The target is Ribonuclease HII.

Target sequence: MICGVDEAGRGPCFGPLVVAGVLVENDSKLVHIGVCDSKKLPPKRREQIASMIKTIASKYEIIVMPATDIDDLRKSMTLNELEVFMYSKIIEKLRPDICYVDAVDVKEERFGRDILLHLSKKPLMVSKHKADVNYPIVGAASILAKVTRDEHVRKIAQELEPKLNLPLGSGYPADPVTKQFLRTWMEQFKFLPPHVRASWETCQQLLRNQKTKRLDDFP

Starting minibinder: RTRAQYRARLRRLFRRYRRLMADGSSESLREASRTFHLIFRLYDRLNRIFSNDDDDGSSSSSSRRRRRR

Here is the predicted structure of the unmutated complex.
């Protein structure tokens, strides 16, 4: 049994961090549906492929960690440690013989070692660059994580966009649409919107700017 | 029994885990492993109990597979 594990939503200041794992006997059916090429497809086609993956998989697991849990747990642990926890939990549930993950960061070589340290069944860990492109099983996990994260962001947008009549955007700090949404929100409400990661530097900067404006209002 | 109480317990267990890992002795690493598996079970309980509390993306909906319990 082989598995792939991947995350979505590590960088955004809105919404959850999602980790997904997919377990199969072999990847032949995943190759057939083209999971490695799915990133170029419209969101609806990607959602269709996600549904196919759930049917093909012997087992799959998804962990959705909301922004409020991220903020709270980060008081005691780093984001990398939180990801080690989420990956380890998924791999423990799937019980693979071989586990494929993307080689995310060279200085974080401990990532694979820390995942293995606490597993009751220790798979062979295979860490490769661009694994979501080159390994169908990692591509499948990547699709499940992204589709799941995007569904949650869509619901956040449905809740928040009407309050400003502005699009939320992708939720990434660098997205001009998201930047405009956050600036306008802070101007109107004077506090951070729900579903943001308040502990992110982007959000802390918005709060600091609000304090500076208040001081300027009192000569 | 509130979400905040479960989170606080998770934070305490993670702090204990980090201390044990930093110590690095064979005994401490075994205890770190036991602590890590306690964290797994506690997080599962948090997600099971509060799976319906989040309405907009704050949900830990991965527990959908566990609802057959």
């Amino acid at each position: 049994m082989i598995c792939g594990v991947d995350e979505a939503g590590r960088g955004p200041c809105f919404g959850p961090l999602v980790v997904a794992g997919v377990l199969v006997e072999n990847d032949s059916k995943l190759v057939h549906i083209g999971v490695c090429d799915s990133k170029k497809l419209p969101p609806k086609r990607r959602e269709q492929i996600a549904s196919m993956i759930k049917t093909i998989a012997s087992k799959y697991e998804i962990i959705v960690m909301p922004a409020t849990d991220i903020d709270d747990l980060r008081k005691s642990m780093t984001l990398n440690e939180l990801e080690v926890f989420m990956y380890s939990k998924i791999i423990e549930k799937l019980r693979p013989d071989i586990c494929y993950v993307d080689a995310v960061d060279v200085k974080e070589e401990r990532f694979g070692r820390d995942i293995l340290l606490h597993l009751s069944k220790k798979p062979l860990m295979v860490s490769k660059h661009k694994a979501d492109v080159n390994y169908p099983i990692v591509g499948a996990a990547s699709i499940l994580a992204k589709v799941t994260r995007d569904e949650h962001v869509r619901k956040i947008a449905q809740e928040l966009e009407p309050k400003l009549n502005l699009p939320l955007g992708s939720g990434y700090p660098a997205d001009p649409v998201t930047k405009q949404f956050l600036r306008t929100w802070m101007e109107q409400f004077k506090f951070l919107p729900p579903h943001v990661r308040a502990s992110w530097e982007t959000c802390q900067q918005l709060l600091r700017n609000q304090k500076t404006k208040r001081l300027d209002d009192f000569p | 029994r509130t979400r905040a109480q479960y989170r606080a317990r998770l934070r305490r267990l993670f702090r204990r885990y980090r201390r044990l890992m930093a110590d690095g002795s064979s005994e401490s690493l075994r205890e770190a492993s036991r602590t890590f598996h306690l964290i797994f079970r506690l997080y599962d309980r948090l997600n099971r109990i509060f799976s319906n509390d989040d309405d907009d993306g704050s949900s830990s909906s991965s527990s959908r597979r566990r609802r057959r319990r």

All structures and binding effects described here are computed, not measured.

The first trial applies M21->F + F40->Y + S59->V to the starting design. M21, in the binder's first helix, rests on target L117, while F40, in the second, lies against target F85, S88, K89 and E92. Loop residue S59 has no lasting partner. The variant ranks far worse and is dropped, with no reliable bound arrangement. A tyrosine hydroxyl may be hard to accommodate at position 40, but the other substitutions could share the blame.

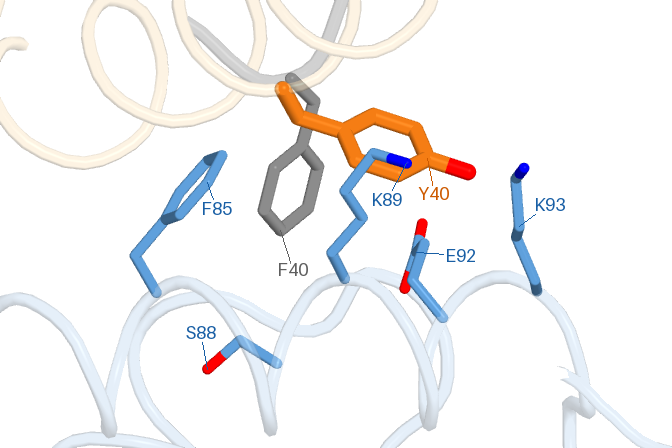
F40->Y beside target F85, S88, K89, E92 and K93, with the old side chain gray, the new one orange and target residues blue. Only one of the repeated predictions is pictured each time, with dashes for its possible hydrogen bonds; a bond that most other predictions lack is treated as absent in the text.

The second trial makes D44->E + S62->T + R65->S. D44, in the second helix, forms salt bridges with target K89 and K93; S62 and R65, in the third, make no consistent contact. Binding is predicted to be weaker, so the starting design remains the current lead. E44 keeps the bridges and T62 meets target Y60, but binder R3 loses its salt bridge to target D69, and binder S33 its hydrogen bond to target H118. The longer acid may preserve its own pairing at a cost elsewhere.

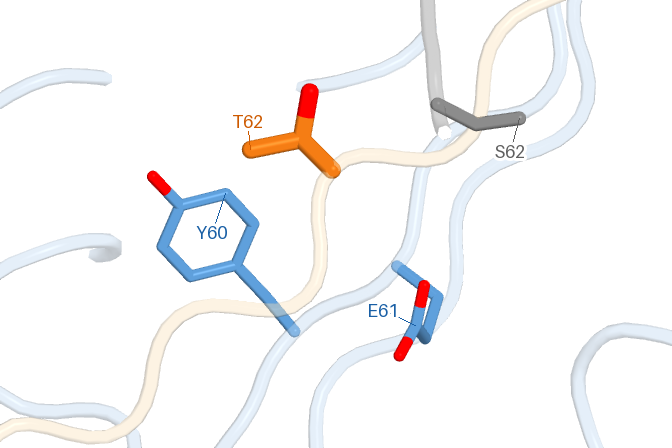
S62->T near target Y60 and E61, with the old binder laid onto the new pose.

Next comes F36->Y + H37->Q + R69->N. In the second helix, F36 touches target F85, S88 and H118, and H37 leans on target E92 while hydrogen bonding to the H118 backbone. The binder's terminal R69 has no regular partner. This design ranks better and becomes the current lead. Y36 stays against target F85 and H118, and the Q37 amide preserves the backbone bond. The binder shifts, its R7 giving up target T68 for a salt bridge with D72. The new seating may explain the gain, which cannot be assigned to any one substitution.

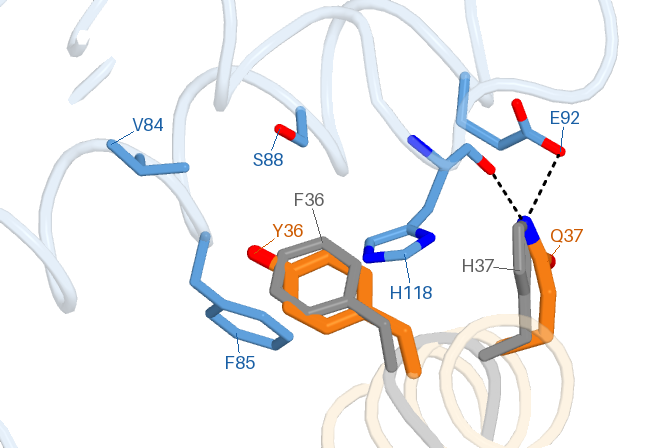
F36->Y + H37->Q among target V84, F85, S88, E92 and H118.

The fourth trial, Y17->F, alters a first-helix tyrosine that both presses against target H118 and hydrogen bonds to it. The variant is predicted to bind far more weakly and is discarded. It cannot be placed on the target with confidence. Since only the hydroxyl is removed, its hydrogen bond probably helps fix the binder in position.

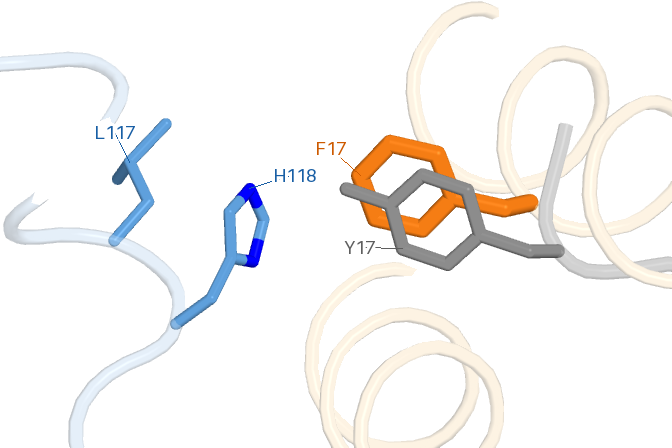
Y17->F beside target L117 and H118.

D54->S replaces a loop aspartate that hydrogen bonds to target H152. The ranking is essentially unchanged, and the current lead stays. S54 finds no stable contact, suggesting that the bond is worth little, as is common where a flexible loop can bond to water instead.

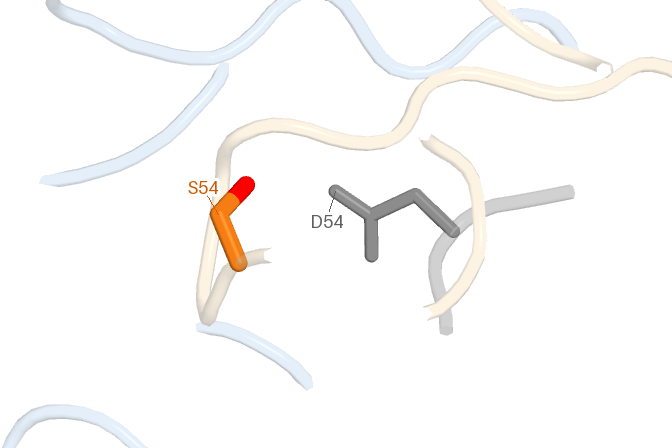
D54->S, with the old binder laid onto the new pose and no target residue near enough to draw.

Further along the loop, S61->T changes a residue with no persistent hold on the target. Predicted binding is about the same, and the substitution is not kept. T61 grazes target Y60 and E61, while binder Y43 loses contact with target K89; neither change appears to tip the balance.

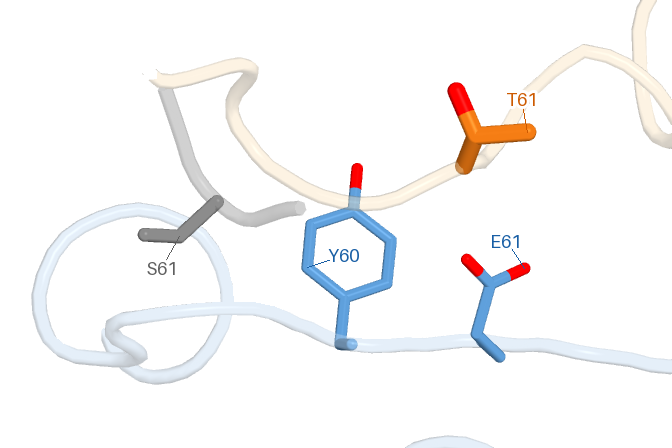
S61->T near target Y60 and E61, with the old binder overlaid on the new pose.

The seventh trial pairs F40->W + Y43->V in the second helix. F40 covers target F85, S88, K89 and E92, and Y43 lies against target I63, M65, F85 and K89. The pair ranks far worse than the current lead and is rejected. No dependable pose emerges. Tryptophan may crowd one part of the patch around target F85, or valine may leave another uncovered, but the trial cannot separate these effects.

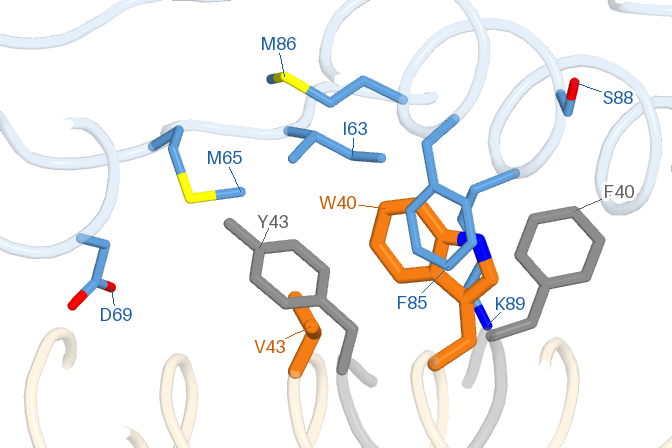
F40->W + Y43->V among target I63, M65, D69, F85, M86, S88 and K89.

D44->Y + S61->V changes the aspartate paired with target K89 and K93, along with the unengaged loop serine. Much weaker binding is predicted, and both substitutions are set aside. The variant's placement is too uncertain to read contacts from. The likeliest cause is the loss of negative charge facing the lysines, though position 44 is not tested alone.

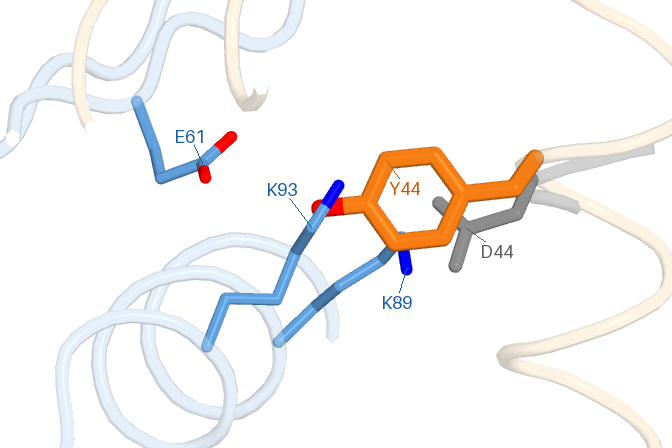
D44->Y near target E61, K89 and K93, with the variant laid onto the earlier design's pose.

The ninth trial makes L10->Y + Y36->H + F40->I. L10, in the first helix, meets target L73; Y36 touches target F85 and H118; and F40 spans the target helix from F85 to E92. The combination ranks far worse, leaving the current lead in place. Its bound position is unresolved. Extra bulk at position 10, a smaller, more polar ring at 36 and a branched side chain instead of a flat ring at 40 could each spoil the fit.

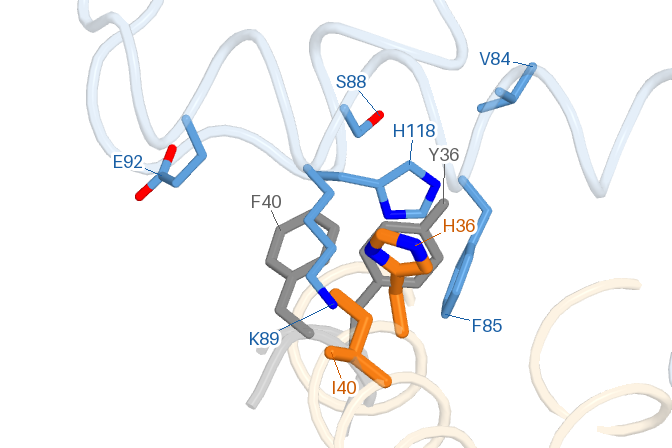
Y36->H + F40->I beside target V84, F85, S88, K89, E92 and H118.

R7->K + D44->E conserves both charges. R7, in the first helix, forms salt bridges with target D69 and D72, as D44 does with target K89 and K93. This variant is predicted to bind far more weakly and is not adopted. The new residues keep those bridges, yet the binder moves: its R11 loses a salt bridge to target D72, and its Y43 leaves target I63 and K89. As in the second trial, glutamate at 44 accompanies losses elsewhere, suggesting that length matters as well as charge, although K7 may contribute.

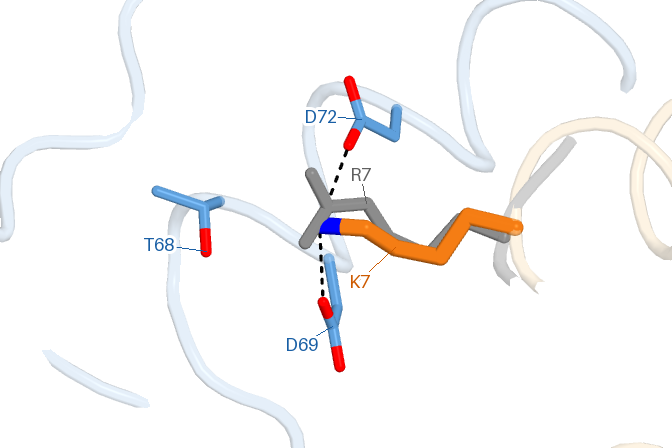
R7->K beside target T68, D69 and D72.

I39->M acts on a second-helix residue that sits against target F85. The design ranks better and takes over as the current lead. M39 has the same partner, so the contacts do not explain the gain. Unbranched, flexible methionine may simply settle more closely on the ring.

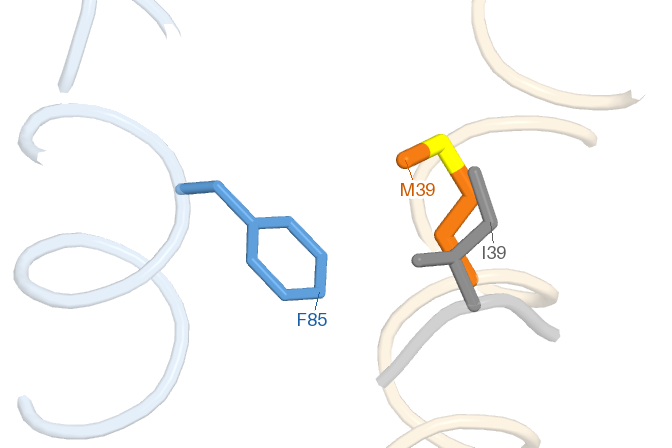
I39->M next to target F85.

The twelfth trial, S63->R, changes a third-helix serine that does not steadily engage the target. It ranks level with the current lead and is not carried forward. The arginine also lacks a partner, which probably explains why its charge makes little difference.

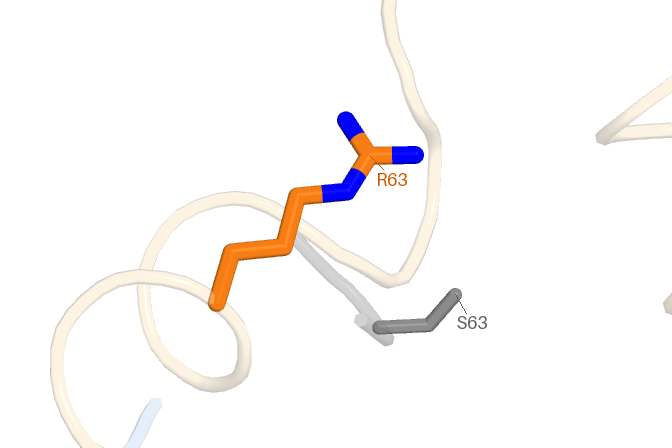
S63->R, with the old binder overlaid on the new pose and no target residue within drawing range.

At the binder's terminus, N69->S replaces another residue without a regular contact. Predicted binding hardly changes, and N69 is retained. Although the pose shifts, the serine also stays free, so this end of the chain seems to contribute little.

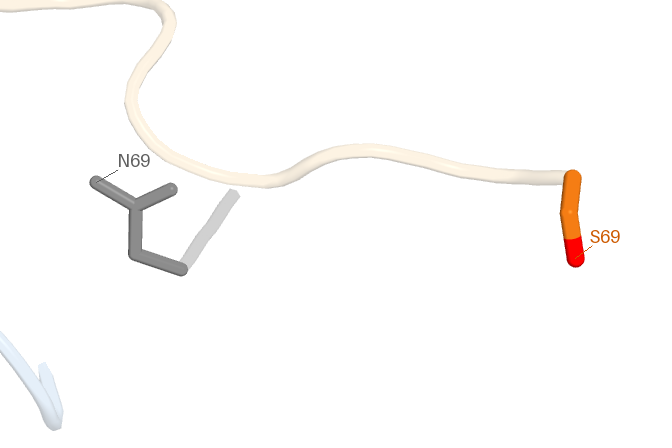
N69->S, with the old binder laid onto the new pose and no target residue close enough to show.

The fourteenth trial combines R7->L + S33->F. R7 bridges to target D69 and D72, while S33, in the second helix, touches and hydrogen bonds to target H118. The variant is predicted to bind more tightly and becomes the current lead. L7 lies along target D69 and D72 and reaches L73, F33 spreads over target H118, L119 and S120, and binder R11 gains a hydrogen bond to the backbone of target D72. Broader packing plausibly outweighs the lost polar bonds, which must compete with water, but either substitution could carry the gain.

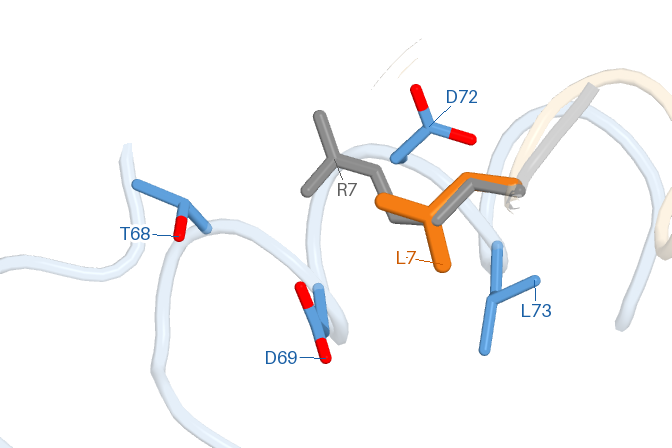
R7->L beside target T68, D69, D72 and L73.

D56->W + S60->L returns to the binder's loop, where D56 sits near the like charge of target E151 and S60 brushes target Y60, E61 and I62. The ranking stays about the same, so neither is kept. W56 lies against target H152, K155, I156 and H195, L60 has no lasting contact, and binder S63 replaces R65 against target Y60. The cost of ordering a loop may offset the new packing.

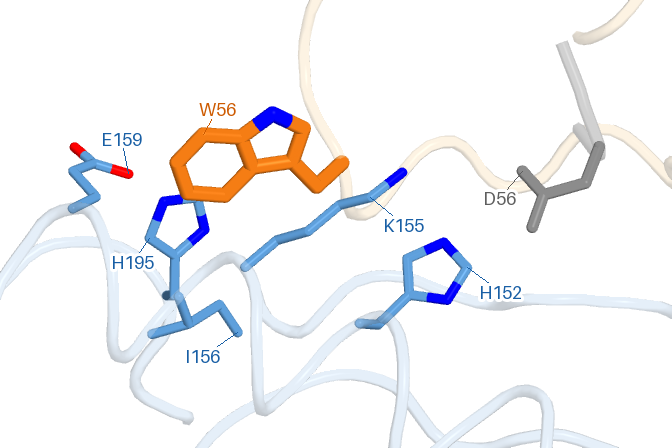
D56->W among target H152, K155, I156, E159 and H195, with the old binder laid onto the new pose.

The best design comes from the fourteenth trial and carries R7->L + S33->F + F36->Y + H37->Q + I39->M + R69->N. It ranks far better than the start, and its interface is predicted with confidence.

Final sequence: RTRAQYLARLRRLFRRYRRLMADGSSESLREAFRTYQLMFRLYDRLNRIFSNDDDDGSSSSSSRRRRRN

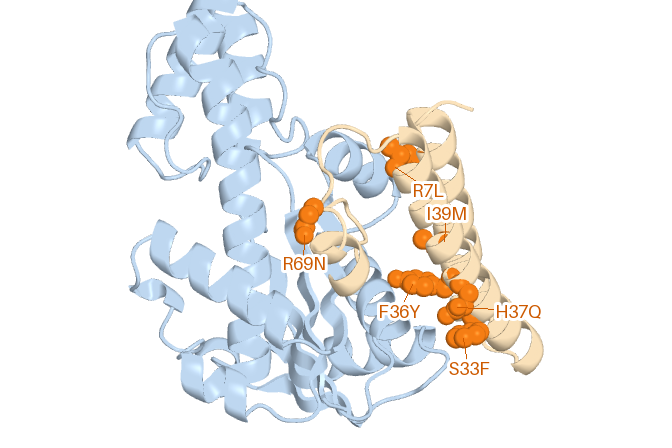
The final complex, with the target pale blue, the binder pale orange and side chains that differ from the start as orange spheres.

The predictions favor a binder whose first two helices carry the interface. Around target F85 they favor aromatic Y36, F40 and Y43, supported by a flexible methionine at 39. Around target H118 they favor the hydroxyl of binder Y17, with a hydrogen-bonding glutamine at 37 and a phenyl ring at 33. Leucines at 7 and 10 cover target L73, though the preferences at 7, 33, 36 and 37 rest on combined substitutions. Binder arginines 3, 11 and 18, never varied, pair with target D69, D72 and E81, and a short acid at 44 suits target K89 and K93. The predictions argue against removing the Y17 hydroxyl, and every variant that replaces F40, shrinks Y43, or lengthens or neutralizes D44 ranks worse. Substitutions confined to binder position 54 onward offer no clear predicted benefit, even when they add contacts.